# Design review of a nanobody against a YdhG-like domain-containing protein

Target, a YdhG-like domain-containing protein from Mycoplasmatota: MEITSTHIDNYLSTLEPNRLEDILVLTNLLSKVTGRSPKLWGSSIIGYGNLFYKYSTNTSGHMPIIGLSSRKQAITLYLSYDVNQFDILSSLGKYTTGKGCLYIKKLDDVHLDILEKLLYQVYDHVLNLDFVKLVD

Starting nanobody, numbered sequentially along the chain: EVQLVESGGGLVQPGGSLRLSCAASGFTFSEYSMSWVRQAPGKGLEWVATISNLAYDTNYVDSVKGRFTISRDNAKKSLYLQMNSLRAEDTAVYYCAKTVFFGMVVESRGQGTLVTVSS

The two are predicted to dock like this:
């Protein structure tokens, strides 16, 4: 999956109004946390930052530090390898998780101040991984 | 021990279809994003598709978009790739992968299944 030259406004124009409102709050928050502008990765991932990674399985490439997508079923935050390592998650509100992903149906389901703190912790964690190198 | 066993590869003519399967064991399958990656002769690994742990998100490399469909069955601990409208350029060994970081970083993969698209 690669960063594109497509402006995120093209992606944002496809969203329903209520979803767009939530996504705009999240894009502003992620810009605050990362100090970066959003970029579209592939067709549907809004990514912040650019890391070169090289993993022991002989895979390498580029990835964002944190990512965001909007899907019919949920808003997905692409965070880190194990999002459950962050104790603050227990105070976040209503969500589900997978390894590296946080799913929320709408922003009203979570406490935004807690989400901001989580995103700062994820940002610091990802930048300290020993298999990545910042390239932006 | 993580085990990923691919099956369903074979020889097919251009325009044909194949369905790949992957049986997973040794980890909590429903907690992980899963990917298909492939390696064509003389090339490195190429990411093909990813499906999130709850199947809410699927992503595809542009060259297969509209032709390939990734799916999963968490109850059966199985990953699938439906490949339609196959082209010679799809010839590769296809690997089932347990992945992290946007479905791109491969933590574990199987031994692969060979797909040959040739007339």
């Amino acid at each position: 999956m690669e960063i594109t030259s497509t402006h995120i406004d093209n992606y944002l124009s496809t969203l329903e109004p209520n979803r767009l409102e939530d996504i705009l709050v999240l894009t502003n928050l992620l810009s605050k946390v990362t100090g970066r502008s959003p970029k579209l990765w592939g067709s549907s991932i809004i990514g912040y930052g650019n890391l070169f990674y090289k993993y022991s399985t002989n895979t390498s490439g580029h990835m964002p530090i944190i990512g965001l997508s909007s899907r019919k079923q949920a808003i997905t935050l692409y965070l880190s390898y194990d999002v459950n390592q962050f104790d603050i998650l227990s105070s976040l509100g209503k969500y589900t998780t997978g390894k590296g992903c946080l799913y929320i149906k709408k922003l009203d389901d979570v406490h935004l101040d807690i989400l901001e703190k989580l995103l700062y912790q994820v940002y610091d964690h990802v930048l300290n991984l020993d298999f990545v190198k910042l390239v932006d | 021990e993580v085990q990923l066993v691919e099956s369903g590869g074979g020889l097919v003519q251009p325009g044909g279809s194949l369905r790949l399967s992957c049986a997973a064991s040794g980890f909590t399958f429903s907690e992980y994003s899963m990917s298909w990656v492939r390696q064509a002769p003389g090339k490195g690994l190429e990411w093909v598709a990813t499906i999130s742990n709850l199947a809410y998100d699927t992503n595809y490399v542009d060259s297969v978009k509209g032709r390939f469909t990734i799916s999963r069955d968490n109850a059966k601990k199985s990953l699938y790739l439906q490949m339609n409208s196959l082209r010679a350029e799809d010839t590769a060994v296809y690997y089932c992968a347990k992945t992290v970081f946007f479905g791109m970083v491969v933590e574990s993969r199987g031994q692969g299944t060979l797909v040959t698209v040739s007339s």

All structures and binding changes described here are computational predictions, not experimental observations.

Round 1. The binder substitutions are asparagine 53 to aspartate, phenylalanine 102 to tyrosine and valine 106 to tyrosine. Asn53 in CDR2 hydrogen-bonds to target Tyr103. In CDR3, Phe102 rests against target Ile45, Met63, Pro64, Ile66, Gly67 and Tyr78, and Val106 meets target Thr57 and Thr59. With these changes, the binder may well bind less avidly, the model predicts. The pose shifts, Asp53 loses steady contact, Tyr102 touches only target Met1, Ile45 and Tyr78, and Tyr106 bonds to target Met1 and Tyr53. Losing the Asn53 bond may contribute.

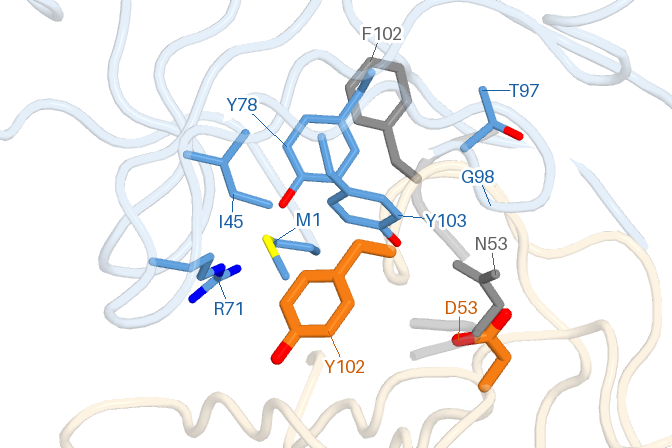
Phenylalanine 102 to tyrosine and asparagine 53 to aspartate, with old side chains gray, new ones orange, and target residues including Ile45, Tyr78 and Tyr103 blue. Here and below, any dashes link polar atoms that lie close in one sampled model; only those that persist from model to model count as bonds in the text.

Round 2. The binder changes aspartate 57 to isoleucine, valine 100 to isoleucine and phenylalanine 101 to glutamine. Asp57 in CDR2 forms a salt bridge with target Arg71 and hydrogen bonds with Ser69, Thr76 and Tyr78. In CDR3, Val100 touches target Tyr81, and Phe101 nestles among target Met63, Ser80, Tyr81, Leu129 and Phe131. Predicted affinity is compromised. No reliable pose emerges, plausibly because both a charge pair and aromatic packing are removed.

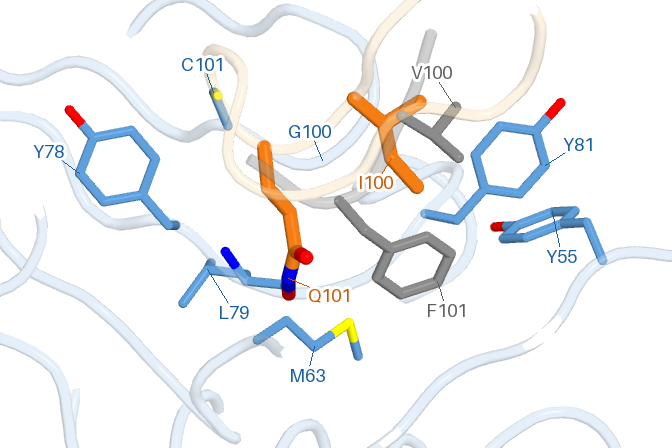
Phenylalanine 101 to glutamine and valine 100 to isoleucine, near target Met63 and Tyr81.

Round 3. This variant combines serine 52 to tyrosine, phenylalanine 101 to glutamine and valine 106 to threonine. Ser52 in CDR2 grazes target Tyr103, Phe101 occupies the hydrophobic patch around target Met63, and Val106 leans on target Thr59. The combination is predicted to make binding much weaker. The binder cannot be placed reliably; polar glutamine probably suits that patch poorly, and tyrosine may crowd position 52.

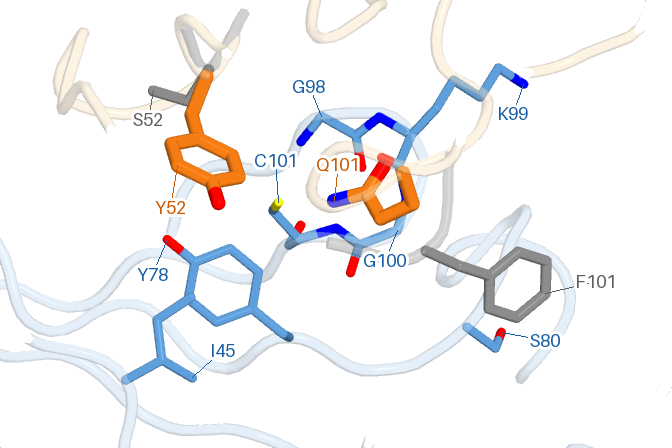
Phenylalanine 101 to glutamine and serine 52 to tyrosine, overlaid on the earlier pose near target Tyr78, Ser80 and Lys99.

Round 4. Next come leucine 54 to threonine, phenylalanine 101 to isoleucine and phenylalanine 102 to valine. Leu54 in CDR2 lies against target Tyr103, and both phenylalanines touch target Met63. Modelled recognition of the target is far poorer. No dependable pose results, which suggests that smaller, branched side chains cannot supply this packing at all three sites together.

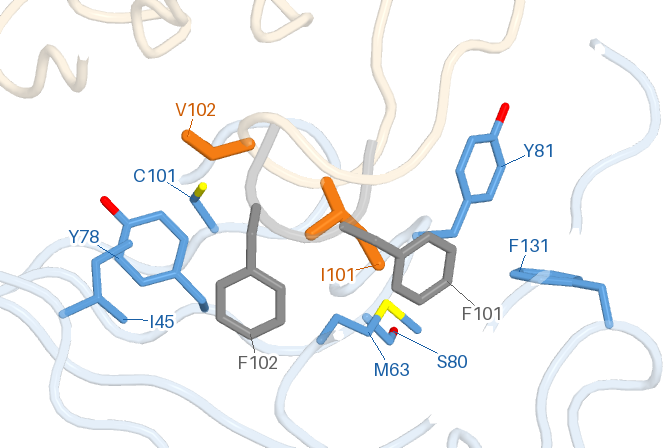
Phenylalanine 102 to valine and phenylalanine 101 to isoleucine, overlaid on the earlier pose near target Met63, Tyr78 and Tyr81.

Round 5. The substitutions are leucine 54 to asparagine, aspartate 57 to asparagine and phenylalanine 102 to leucine, at sites touching target Tyr103, Arg71 and Tyr78 respectively. The binder is expected to bind far less avidly. Its placement is uncertain. Asparagine keeps the shape of Asp57 without its charge, so the missing salt bridge is one possible cause.

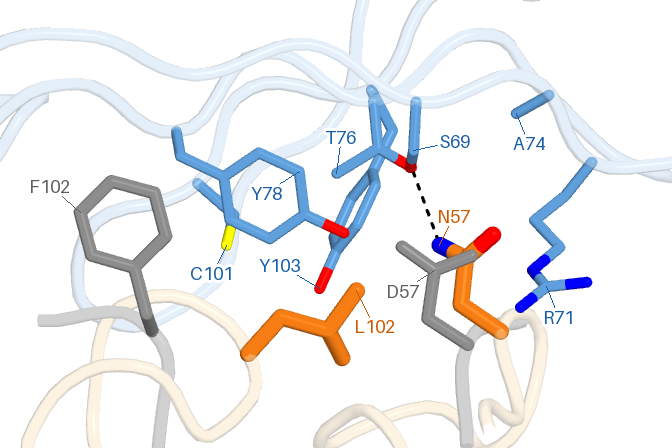
Phenylalanine 102 to leucine and aspartate 57 to asparagine, near target Arg71, Thr76 and Tyr78.

Round 6. CDR3 changes phenylalanine 101 to valine, phenylalanine 102 to lysine and glutamate 107 to tryptophan. Both rings contact target Met63, while Glu107 touches target Tyr55 and hydrogen-bonds to Tyr81. Computed affinity is severely compromised. There is no trustworthy pose, but shrinking one ring and replacing the other with a charge probably suits this largely nonpolar surface badly.

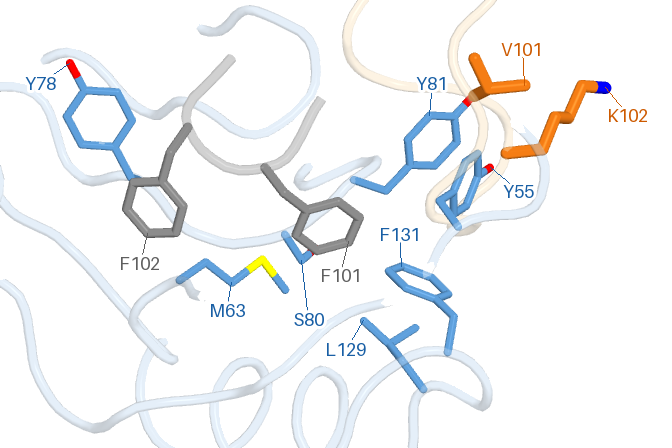
Phenylalanine 102 to lysine and phenylalanine 101 to valine, overlaid on the earlier pose near target Met63, Tyr78 and Phe131.

Round 7. CDR2 changes aspartate 57 to threonine and asparagine 59 to glutamine. Asp57 pairs with target Arg71; Asn59 hydrogen-bonds to target Ser44 and Arg71 and touches Met1 and Ile45. Together they make predicted binding much weaker. The model finds no convincing arrangement, perhaps because the polar network around Arg71 depends on both charge and side-chain length.

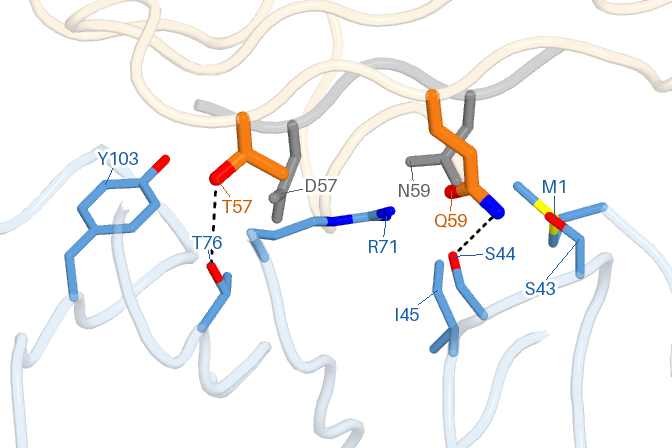
Asparagine 59 to glutamine and aspartate 57 to threonine, near target Ser44, Arg71 and Thr76.

Round 8. The binder changes serine 52 to asparagine, tyrosine 56 to tryptophan and glutamate 107 to aspartate. Ser52 grazes target Tyr103, Tyr56 in CDR2 covers target Gln73, Ala74 and Tyr103, and Glu107 meets target Tyr55 and Tyr81. Predicted recognition is better, and this variant becomes the current lead. Trp56 keeps the tyrosine's partners and adds target Arg71, while Asn52 and Asp107 make only glancing contact. The larger ring may explain the gain, which comes despite Asp57 losing its bonds to target Ser69, Thr76 and Tyr78, but no substitution is tested alone.

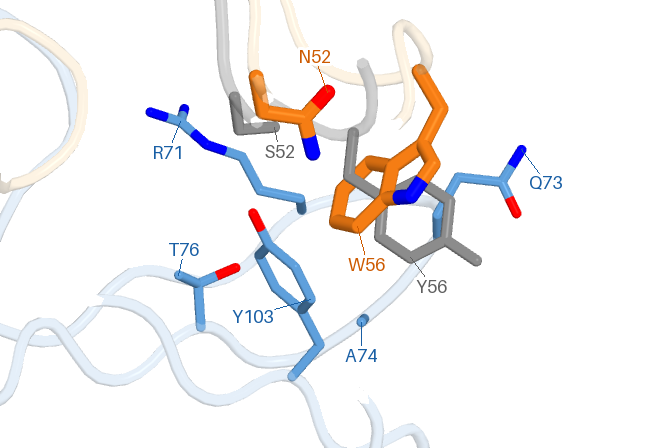
Tyrosine 56 to tryptophan and serine 52 to asparagine, near target Arg71, Gln73 and Tyr103.

Round 9. The substitutions are threonine 50 to isoleucine, asparagine 59 to aspartate and methionine 104 to phenylalanine. In the current lead, Thr50 in CDR2 has no steady partner and Asn59 only brushes target Ser43. Met104 in CDR3 touches target Met1, Ile45 and Pro64, with a backbone bond to Tyr53. The binder is predicted to bind more avidly, and all three carry forward. Phe104 adds target Trp41 and Met63, Asp107 gains a hydrogen bond to target Tyr55, and Ile50 and Asp59 scarcely engage. Better seating of CDR3 is a plausible reason.

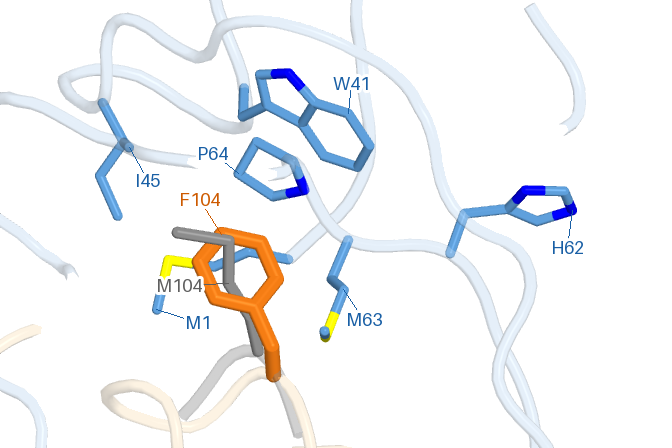
Methionine 104 to phenylalanine, near target Trp41, Ile45 and Met63.

Round 10. This variant combines asparagine 53 to arginine, valine 100 to isoleucine and phenylalanine 101 to proline. Asn53 now hydrogen-bonds to the target's Thr97 backbone as well as Tyr103; Val100 and Phe101 both touch target Tyr81. Predicted affinity falls sharply. The pose is unresolved, but arginine is probably too long to reproduce those bonds, and proline removes a ring while constraining the loop.

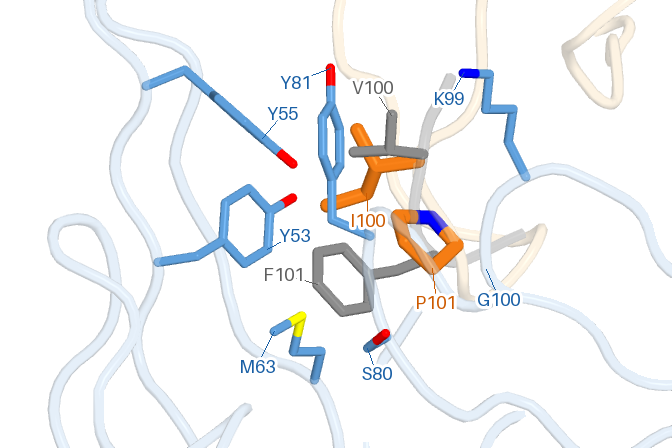
Phenylalanine 101 to proline and valine 100 to isoleucine, near target Met63, Ser80 and Tyr81.

Round 11. Next come asparagine 52 to methionine, lysine 98 to threonine and aspartate 107 to leucine. Asn52 skims target Tyr103, Lys98 in CDR3 has no stable contact, and Asp107 hydrogen-bonds to target Tyr55. These make modelled binding weaker. Met52 reaches target Cys101, Thr98 stays unengaged, and Leu107 lies against target Tyr55 and Tyr81. The new packing may not repay the lost hydrogen bond and the withdrawal of Trp56 from target Ala74 and Tyr103.

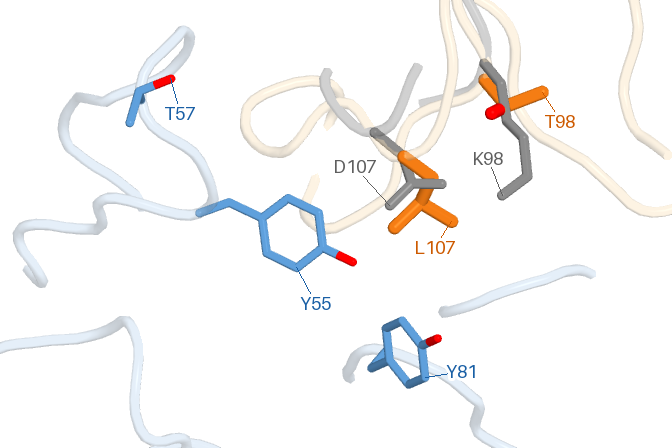
Aspartate 107 to leucine and lysine 98 to threonine, with target Tyr55, Thr57 and Tyr81.

Round 12. The binder changes asparagine 53 to lysine and phenylalanine 104 to tyrosine. Asn53 bonds to target Thr97 and Tyr103, and Phe104 sits among target Met1, Trp41, Ile45, Met63 and Pro64. Computed recognition is far poorer. Without a reliable pose, either the loss of the asparagine's bonds or a hydroxyl in nonpolar surroundings could be responsible.

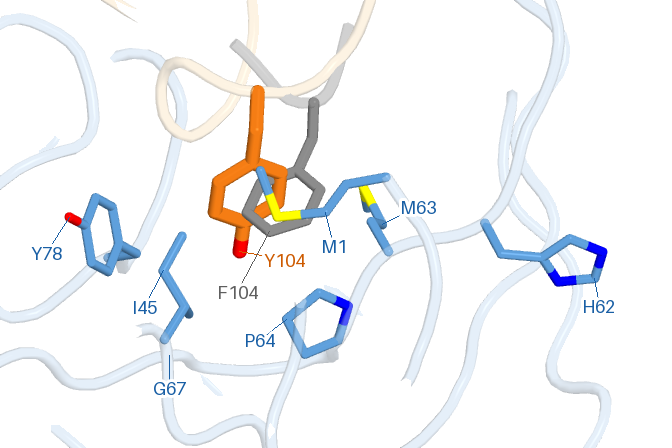
Phenylalanine 104 to tyrosine, near target Ile45, Met63 and Pro64.

Round 13. CDR3 changes phenylalanine 102 to glycine, valine 105 to leucine and valine 106 to isoleucine. Phe102 now touches target Met1, Ile45, Tyr78 and Cys101, Val105 meets target Tyr53 and Tyr55, and the Val106 backbone bonds to target Thr57. The binder is expected to bind about as before, so the current lead stays. Gly102 gives up most contact, while Leu105 adds target Phe131 and Ile106 engages target Thr59. Those gains may offset the missing ring.

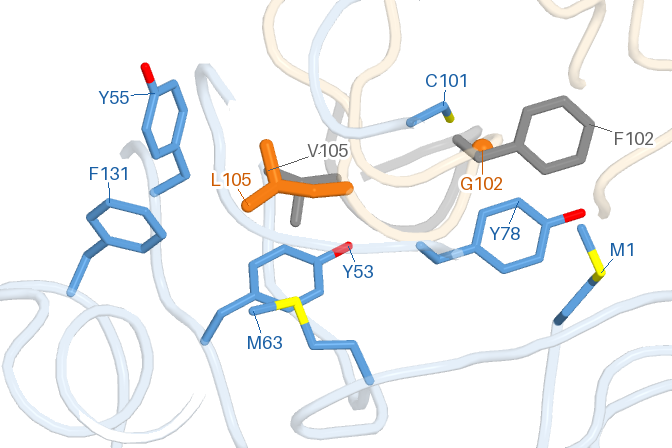
Valine 105 to leucine and phenylalanine 102 to glycine, near target Tyr53, Tyr78 and Phe131.

Round 14. CDR2 changes asparagine 53 to tyrosine, tryptophan 56 to serine and aspartate 59 to histidine. Asn53 and Trp56 both engage target Tyr103, and Asp59 brushes target Ser43. Modelled affinity is heavily compromised. In a shifted pose, binder Tyr53 meets target Lys99, Ser56 loses steady contact, and His59 bonds to target Ser44 and Tyr78. Glu31 and Tyr32 in CDR1 let go of Lys99, suggesting that disturbing CDR2 also unseats its neighbor.

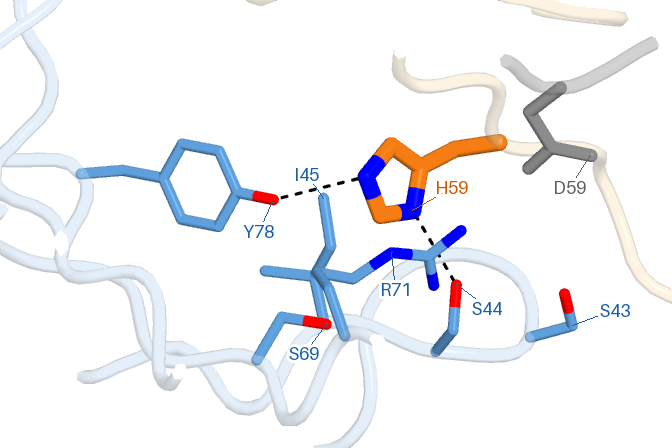
Aspartate 59 to histidine, near target Ser44, Arg71 and Tyr78.

Round 15. The substitutions are glutamate 31 to glutamine, phenylalanine 102 to valine and phenylalanine 104 to leucine. Glu31 holds target Lys99 through a salt bridge and a backbone bond, and both rings touch target Met1 and Ile45. The set makes predicted binding weaker. Gln31 keeps only the backbone bond, Val102 touches only target Tyr78, and Leu104 has no steady partner. Lost charge pairing and thinner packing probably add up.

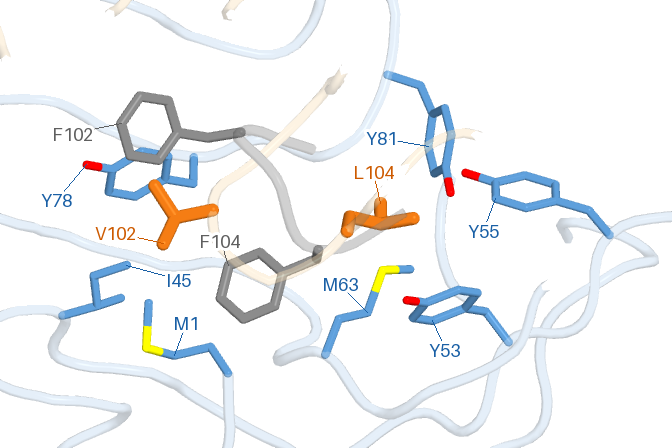
Phenylalanine 104 to leucine and phenylalanine 102 to valine, with target Met1, Ile45 and Tyr78.

Round 16. This variant combines tryptophan 56 to proline, lysine 98 to leucine and phenylalanine 102 to tyrosine. Trp56 covers target Arg71, Gln73, Ala74 and Tyr103, Lys98 lacks a stable partner, and Phe102 lies by target Ile45 and Tyr78. Predicted recognition is essentially intact, and the current lead stays. Pro56 only grazes target Gln73 and Leu98 remains unengaged. Target Arg71 gains a hydrogen bond from Tyr102 and switches its salt bridge from binder Asp57 to Asp59, which may compensate for the lost tryptophan.

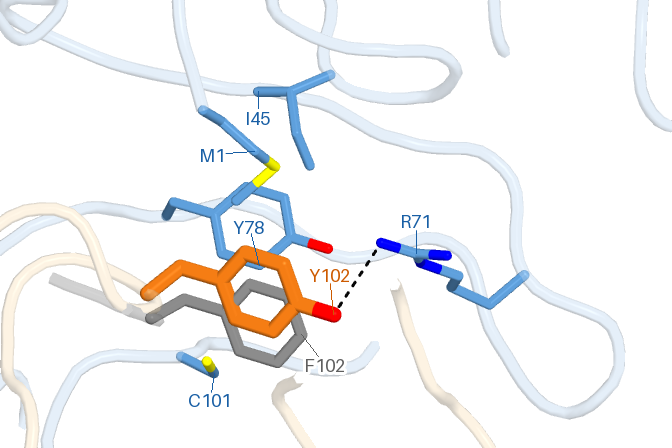
Phenylalanine 102 to tyrosine, near target Ile45, Arg71 and Tyr78.

Round 17. The binder changes isoleucine 50 to threonine and phenylalanine 104 to arginine. Ile50 brushes target Met1, and Phe104 contacts target Met1, Trp41, Ile45, Met63 and Pro64. The binder is predicted to bind more avidly, and this variant becomes the current lead. Thr50 has no steady contact and Arg104 touches only Met1, but Phe102 regains target Met63 and Pro64, and Phe101 regains target Phe131. Removing one ring may let its neighbors settle; the new residues' own contacts do not explain the gain.

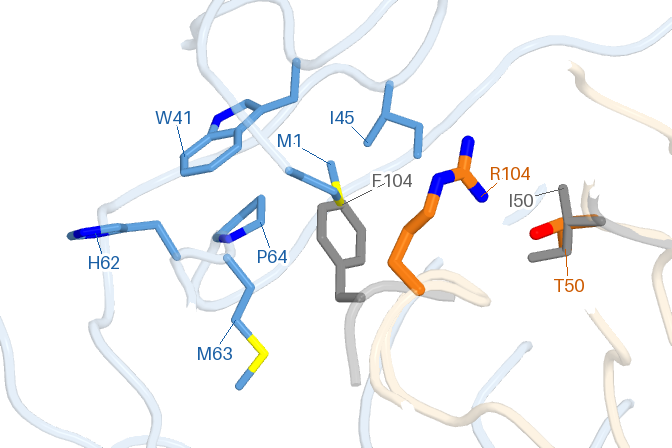
Phenylalanine 104 to arginine and isoleucine 50 to threonine, with target Met1, Met63 and Pro64.

The round 17 variant is the best overall, with a confidently modelled interface and predicted binding far better than the start. It carries serine 52 to asparagine, tyrosine 56 to tryptophan, asparagine 59 to aspartate, methionine 104 to arginine and glutamate 107 to aspartate.

Final nanobody: EVQLVESGGGLVQPGGSLRLSCAASGFTFSEYSMSWVRQAPGKGLEWVATINNLAWDTDYVDSVKGRFTISRDNAKKSLYLQMNSLRAEDTAVYYCAKTVFFGRVVDSRGQGTLVTVSS

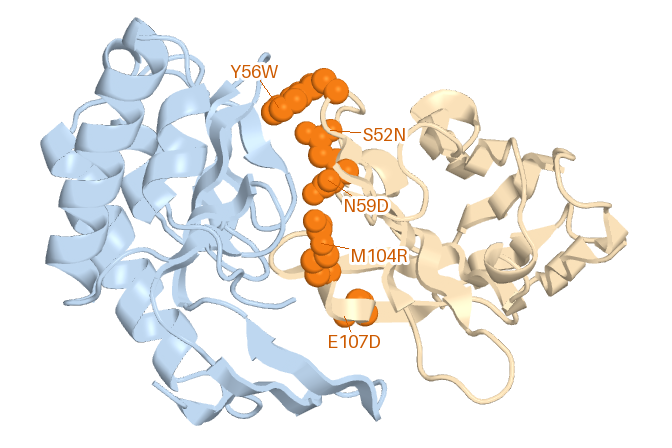
The final complex, with the target pale blue, the binder pale orange and side chains that differ from the start as orange spheres.

The predictions favor a binder with Phe101 against target Met63, Tyr81, Leu129 and Phe131, a compact, neutral Asn53 bonding to target Thr97 and Tyr103, and an acidic Asp57 beside target Arg71. Every variant replacing one of these three fares worse, though always alongside other substitutions. In support, the best design pairs Glu31 with target Lys99 and Asp107 with target Tyr55, and sets nonpolar Val105 against target Tyr53 and Tyr55.

Aromatic rings at binder positions 56 and 102 provide broad packing, yet either can go without a clear predicted cost when other contacts form. Position 104 need not be hydrophobic, and may serve best by leaving room for Phe102. The predictions argue against nonaromatic residues at 101, charged or bulky ones at 53, neutral ones at 57, and shrinking two CDR3 rings at once.